Fitting a nanobody to a bacterial transcriptional repressor

A binder for this site on a bacterial transcriptional repressor has to cover hydrophobic side chains while accommodating the polar groups among them. Leucines from the target's helices and aromatic rings and prolines from its loops share the surface with charged residues and exposed backbone, which are costly to bury without a hydrogen-bonding partner. All structures and mutation outcomes described here were computed rather than measured.

Target sequence: MVSKLRSRGVRMTPQRLGVLKTLAGSVNHPTVEEIYEQIKRQFPTVSLATVYKTVSLLKGLNEVLELGFPDASNRYDGYRPFPHPHVICVRCRKIMDPELVNLEAISAEMSRKTGYEIQYHRLDFFGICPECRKSG

Starting nanobody sequence: EVQLVESGGGLVQPGGSLTLSCAASGFTGTFNHMAWYRQAPGKKRELVAGVYSLGVTNYMDSVKGRFTISRDNAKNSVYLQMNSLRAEDTAVYYCAAYSASGGYRLYWGQGTLVTVSS

Predicted starting complex, target first:
Amino acid sequence: MVSKLRSRGVRMTPQRLGVLKTLAGSVNHPTVEEIYEQIKRQFPTVSLATVYKTVSLLKGLNEVLELGFPDASNRYDGYRPFPHPHVICVRCRKIMDPELVNLEAISAEMSRKTGYEIQYHRLDFFGICPECRKSG
Amino acid sequence: EVQLVESGGGLVQPGGSLTLSCAASGFTGTFNHMAWYRQAPGKKRELVAGVYSLGVTNYMDSVKGRFTISRDNAKNSVYLQMNSLRAEDTAVYYCAAYSASGGYRLYWGQGTLVTVSS
Repeated sequence: MVSKLRSRGVRMTPQRLGVLKTLAGSVNHPTVEEIYEQIKRQFPTVSLATVYKTVSLLKGLNEVLELGFPDASNRYDGYRPFPHPHVICVRCRKIMDPELVNLEAISAEMSRKTGYEIQYHRLDFFGICPECRKSG
Repeated sequence: EVQLVESGGGLVQPGGSLTLSCAASGFTGTFNHMAWYRQAPGKKRELVAGVYSLGVTNYMDSVKGRFTISRDNAKNSVYLQMNSLRAEDTAVYYCAAYSASGGYRLYWGQGTLVTVSS
């Protein structure tokens, strides 16, 4: 209900909730432009600027994860909104979300070796996807 | 110490129903996201359903229309109503809860077995 949103100082309009629902159902790490094209079907009057502002708001609330890359538009993960590994194709920019079973052990080793209390991590791998490998 | 405890698993016939419950203890606040995952033997763990603190939900395609996720923020609990159960729903079901406060922590339960068999 609206009262919980007001206690956070955030107004969640139907358009804003629609953006979150679109991200929550998206396994493919969309850009803001891709989110816009999808949400516009439900809300034809929505502007790209409104979608950008909403995604920025959701990122600031820690409801979605931003995947930033130096030479490409940012992508977003609302399907798994917590830090996890990504594998990126350097040719087509396809992103995969593999499970990595020893991630806690890696964090523990880093703590032992440095004395740091590990707060979070970013773990990305870059390679060539099977489809791009076929194309030579 | 945050602990997630699942309950409600068991043996059920095809077409039957079960309700899974998961309660968090040791956490004072609202989780950003609570979810149910499942893992069948020899398969990857997969997201079954998720719910945000704002009430938005998502479901994997094969369970849409049959499963309903809900949460109780006051109890830090999440529920999965499973209807029209099928043999392929047989798996260990895990509760997961994510908090951005305190270092972006993802917490897991120990799992509860659901077996759908005649």

Numbering runs sequentially along each chain and follows no antibody scheme. In the starting model, the nanobody's CDR2 loop lay against target residues including Leu5, Met12, Leu20 and Ala24. CDR1 reached the target's Leu61 and Pro81, and CDR3 covered its Asn62, Phe82, Pro83 and Tyr120. Each variant was made from the best design so far, called the template, and compared with it.

Tyr98Met in CDR3 was predicted to be neutral. The tyrosine had rested against the target's Phe82 and Pro83, whereas methionine kept only Phe82. Further along, the loop gained backbone hydrogen bonding to target Gln119 and a salt bridge to Glu117, which may have offset the loss. The template kept its tyrosine.

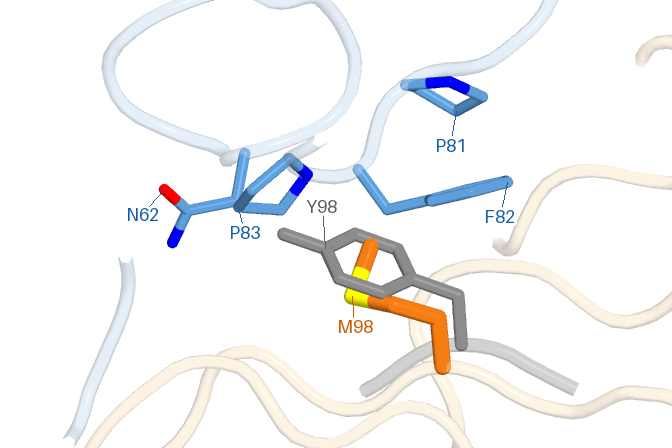
Tyr98Met, with the old side chain in gray, the new one in orange, and target residues Asn62, Pro81, Phe82 and Pro83 in blue. In every panel, a dashed line is a polar contact in that particular model; only those that persist from model to model count as bonds in the text.

Gly103Pro, also in CDR3, ranked higher. Glycine had only grazed the target's Gln119, while proline packed against both Glu117 and Gln119, and the neighboring binder residue Tyr104 formed a backbone-to-backbone hydrogen bond with Gln119. That bond had also appeared with Tyr98Met, so it was probably not the whole explanation. Proline adds nonpolar surface and restricts the backbone, which may have held the loop in a useful shape. This variant became the template.

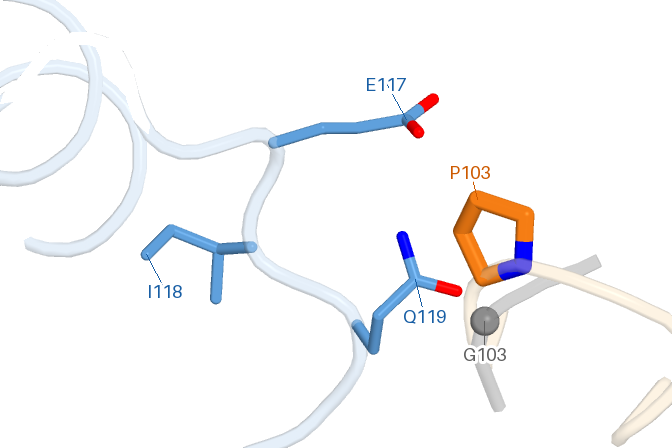
Gly103Pro beside target residues Glu117, Ile118 and Gln119.

Thr57Ala in CDR2 left the ranking essentially unchanged. Threonine had hydrogen-bonded to the target's Lys21 through both backbone and side chain, and alanine made no lasting contact. These bonds apparently contributed little, as is common when a flexible lysine can turn to water instead. The mutation was not kept.

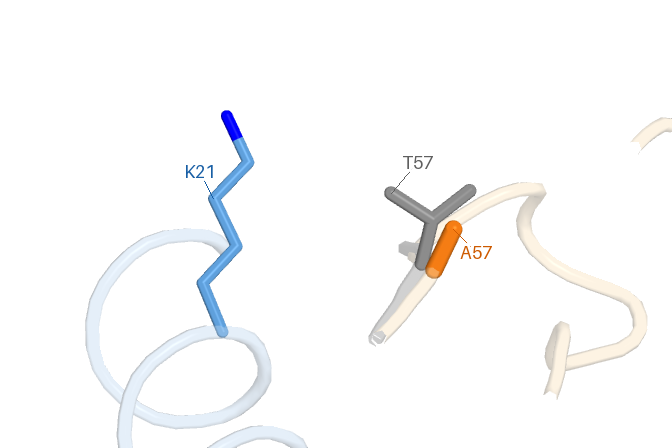
Thr57Ala and the target's Lys21.

The CDR2 variant Asn58Trp ranked level with the template. Tryptophan lay against the target's Ala24 and Tyr79, as asparagine had, but gave up the hydrogen bond to the Ala24 backbone. The much larger ring was accommodated without finding new partners, and asparagine stayed.

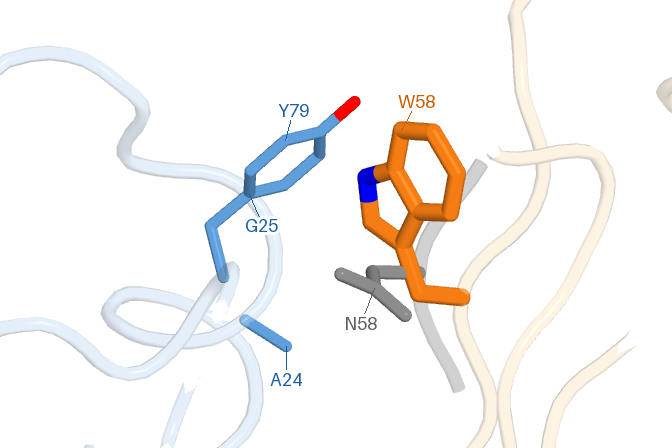
Asn58Trp near target residues Ala24, Gly25 and Tyr79.

In CDR1, Asn32Glu was predicted to be deleterious. The asparagine's hydrogen bond to target Glu63 gave way to a salt bridge with target Lys4, and the binder's Pro103 lost its packing against Gln119. A negative charge placed near Glu63 may have cost more than the new ion pair returned. The variant was set aside.

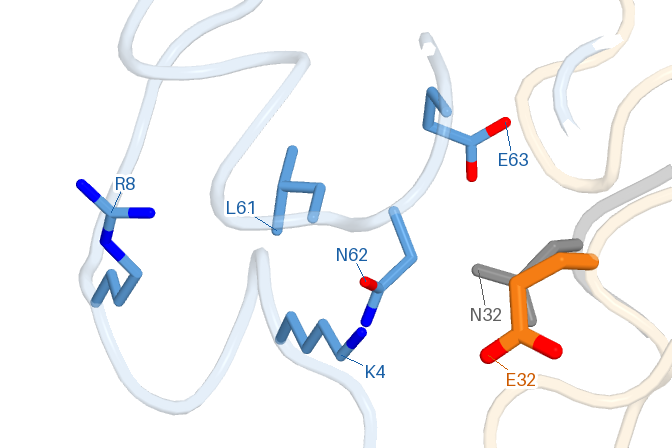
Asn32Glu with target residues Lys4, Arg8, Leu61, Asn62 and Glu63.

Thr28Val, another CDR1 mutation, made no appreciable difference to the ranking. Neither residue held a steady contact with the target, so exchanging a hydroxyl for a methyl group had little to act on. Threonine was retained.

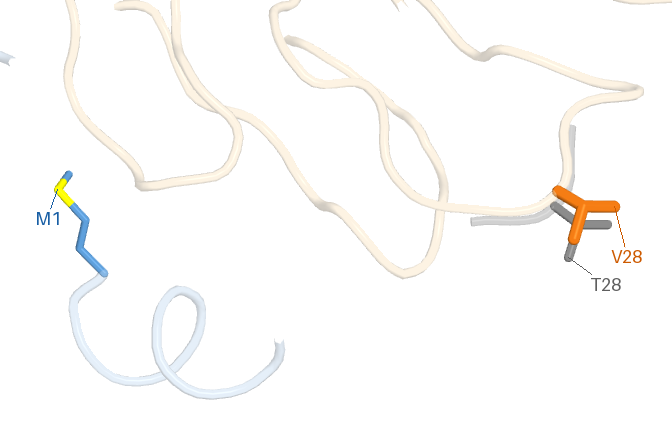
Thr28Val and the target's Met1.

Tyr98Met, now made on the template carrying Pro103, was again predicted to be neutral. Methionine kept the target's Phe82 and exchanged Pro83 for Pro81. Together, the two results suggested that a flexible hydrophobic chain could serve this patch about as well as an aromatic ring. The template did not change.

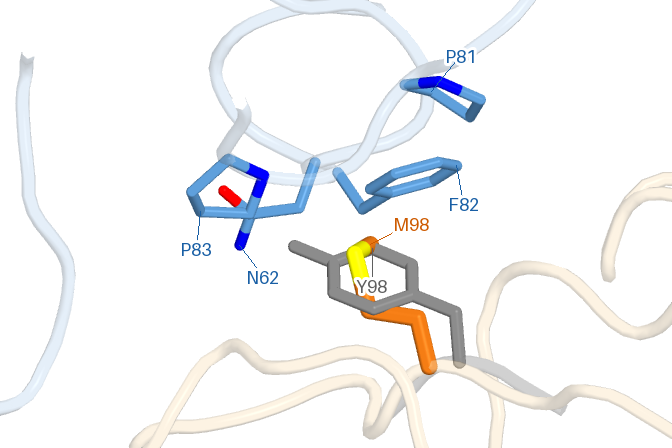
Tyr98Met on the Pro103 template, with target residues Asn62, Pro81, Phe82 and Pro83.

Pro103Lys in CDR3 ranked lower. Where proline had sat against the target's Glu117 and Gln119, lysine merely brushed Ile118 and Gln119, forming no salt bridge with the nearby glutamate. With both glycine and lysine ranking below proline, the position seemed to favor a compact, constrained residue, and proline remained.

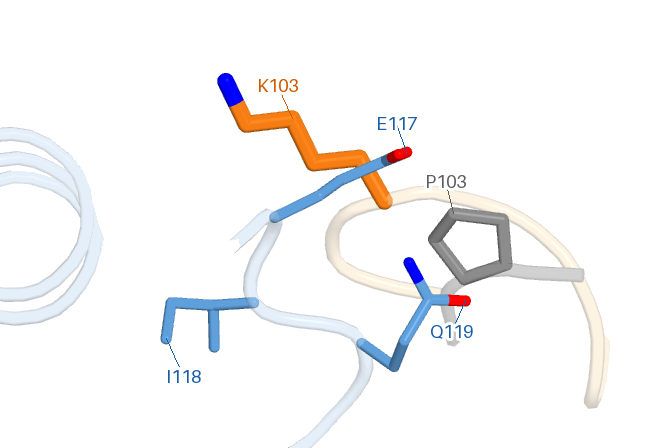
Pro103Lys alongside target residues Glu117, Ile118 and Gln119.

A neutral prediction followed for Arg105Lys in CDR3. Arginine had made only glancing contact with the target's Ile118, while lysine formed a salt bridge with its Glu104. An ion pair at a protein surface often barely repays the water it displaces, which may be why this one brought no advantage. Arginine was kept.

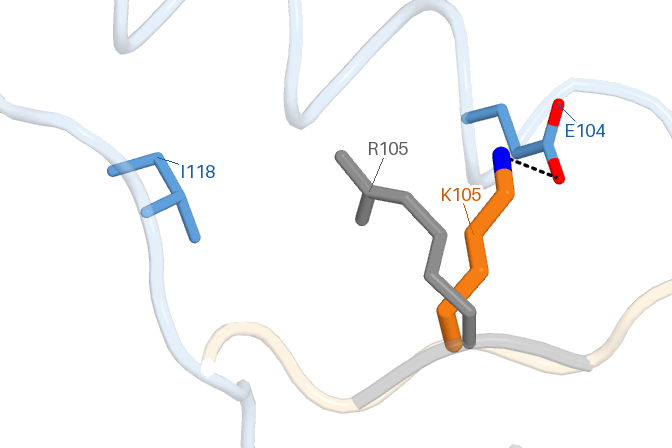
Arg105Lys with target residues Glu104 and Ile118.

Tyr52His in CDR2 was predicted to be beneficial. Tyrosine had packed among the target's Leu20, Ala24, Glu63 and Pro81 and hydrogen-bonded to the Gly78 backbone. Histidine let go of Ala24 but kept the rest, adding packing against Gly78 and hydrogen bonds to the backbone and side chain of Glu63. The binder's Ser53 and Leu54 also engaged that glutamate, while its Asn32 released it. A smaller ring with polar nitrogens plausibly suited a spot where nonpolar side chains border a carboxylate and exposed backbone. His52 joined Pro103 in the template.

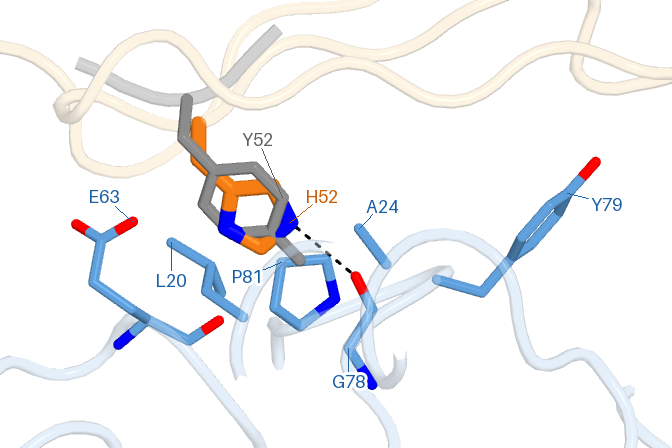
Tyr52His among target residues Leu20, Ala24, Glu63, Gly78, Tyr79 and Pro81.

With Leu54Phe, two residues along CDR2, the design ranked higher. Leucine had touched the target's Leu5, Met12, Leu20 and Glu63, and phenylalanine preserved all of these while reaching Leu61. The broader ring probably filled this largely hydrophobic patch more completely. Elsewhere, the binder's Pro103 gained packing against target Gln119, and its Tyr104 gained a hydrogen bond to target Asn62. Phe54 was carried forward.

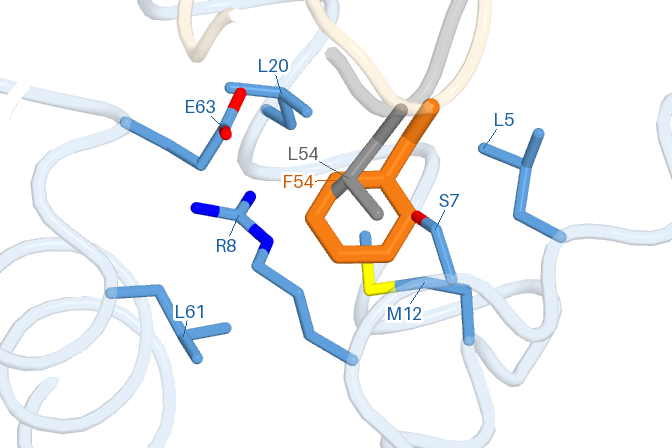
Leu54Phe with target residues including Leu5, Met12, Leu20, Leu61 and Glu63.

Asn58Tyr in CDR2 ranked far lower. Locally, little seemed amiss: tyrosine kept asparagine's contacts with the target's Ala24 and Tyr79 and added a hydrogen bond to the Tyr79 backbone. In CDR3, however, Pro103 lost its packing against target Gln119, and Tyr104 lost its hydrogen bonds to target Asn62 and Gln119. The mutation may have shifted how the nanobody sat. Bulk alone was a doubtful explanation, since tryptophan had been tolerated here, albeit on an earlier template. The variant was dropped.

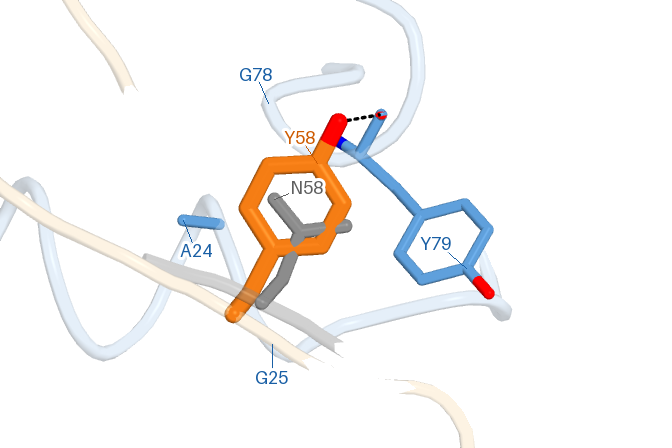
Asn58Tyr near target residues Ala24, Gly25, Gly78 and Tyr79.

The prediction for Gly55Leu in CDR2 was neutral. Glycine had been only marginally in contact with the target's Leu5, and leucine found no stable partner. The hydrogen bond from binder Tyr104 to target Asn62 disappeared without evident cost, as did the salt bridge from framework Arg45 to target Glu99, suggesting that neither was essential. Glycine stayed.

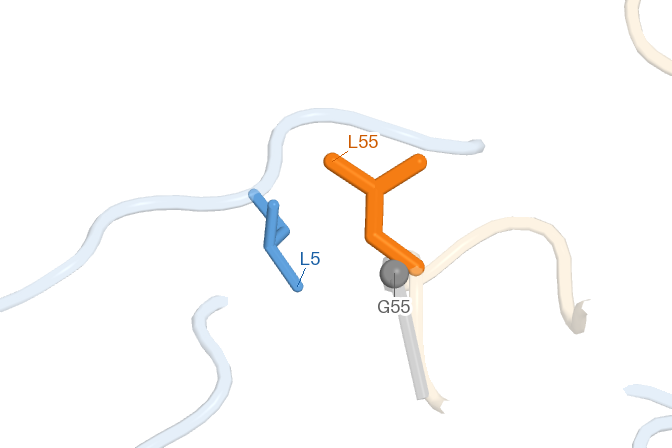
Gly55Leu and the target's Leu5.

Tyr59His, at the end of CDR2, ranked about the same as the template. Both rings only skimmed the target's Tyr79. The exchange that had mattered at binder position 52 thus did little here, probably because this residue lay at the edge of the interface. It was not adopted.

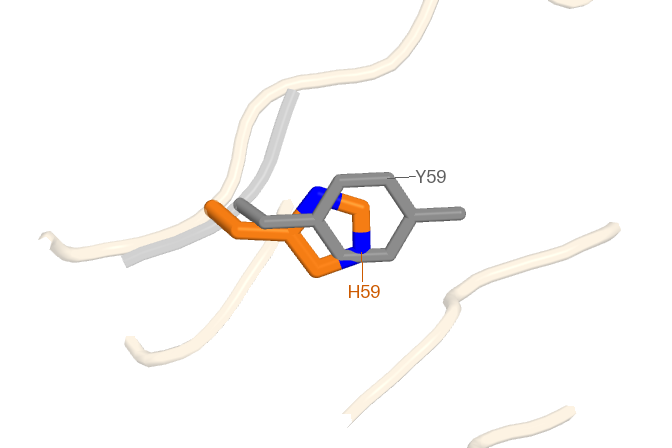
Tyr59His, with no target residue close enough to be drawn.

Val56Tyr in CDR2 was predicted to be strongly deleterious. Tyrosine contacted the target's Leu20 and Lys21 just as valine had, but the binder's His52 lost its packing against Leu20, and its Phe54 came away from target Met12. The larger side chain likely crowded these neighbors out of place. New hydrogen bonds from binder Asn58 to the target backbone did not compensate, and valine was retained.

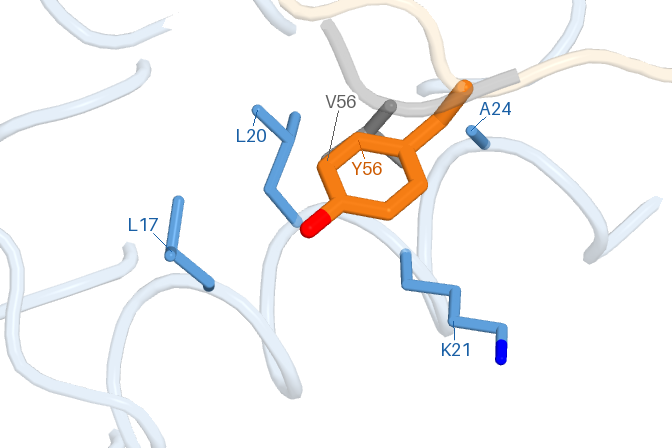
Val56Tyr beside target residues Leu17, Leu20, Lys21 and Ala24.

His33Gln in CDR1 ranked neither clearly higher nor lower. Glutamine preserved histidine's contact with the target's Pro81 and added a hydrogen bond to the backbone of its Tyr79. Binder Thr57 regained its bonds to target Lys21, while binder Arg45 lost its salt bridge. These polar exchanges brought no evident net gain, and the template kept histidine.

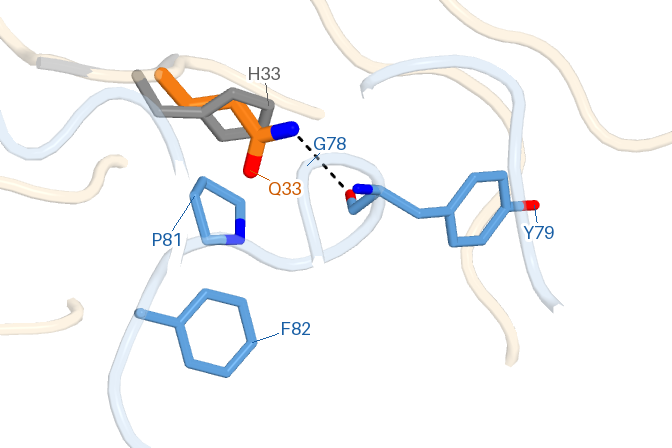
His33Gln with target residues Gly78, Tyr79, Pro81 and Phe82.

The best design overall combined Tyr52His, Leu54Phe and Gly103Pro. It ranked far higher than the starting nanobody, and its interface was predicted with confidence.

Final nanobody sequence: EVQLVESGGGLVQPGGSLTLSCAASGFTGTFNHMAWYRQAPGKKRELVAGVHSFGVTNYMDSVKGRFTISRDNAKNSVYLQMNSLRAEDTAVYYCAAYSASGPYRLYWGQGTLVTVSS

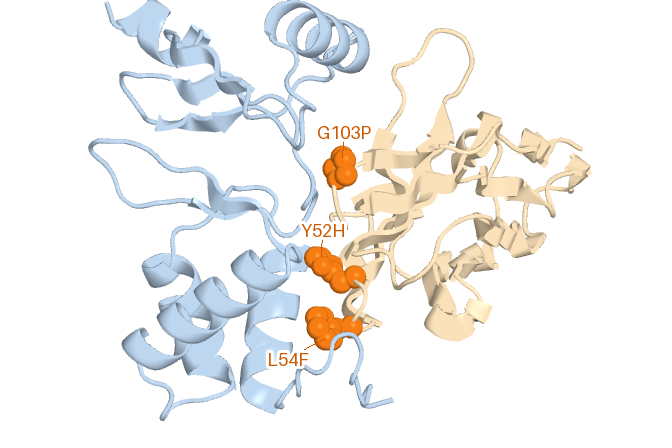
The final complex, with the target in pale blue, the nanobody in pale orange, and the side chains from Tyr52His, Leu54Phe and Gly103Pro as orange spheres.

For this target, the predictions favored a closely fitted CDR2. That meant a small polar ring at binder position 52 to hydrogen-bond with the target's Glu63 and Gly78, a large hydrophobic ring at 54 to cover its Leu5, Met12, Leu20 and Leu61, and a compact side chain such as valine at 56. In CDR3 they favored proline at 103, next to a Tyr104 whose backbone paired with target Gln119. Binder positions 98 and 106 supplied hydrophobic cover for target Phe82, with either tyrosine or methionine acceptable at 98.

The predictions argued against tyrosine at binder positions 56 and 58, glutamate at 32 and lysine at 103, and were indifferent to the changes tried at the peripheral positions 28, 55, 59 and 105. An extra hydrogen bond or salt bridge was seldom enough by itself. The favored side chains matched the shape and polarity of their own patch while leaving the neighboring residues and loops engaged with the target.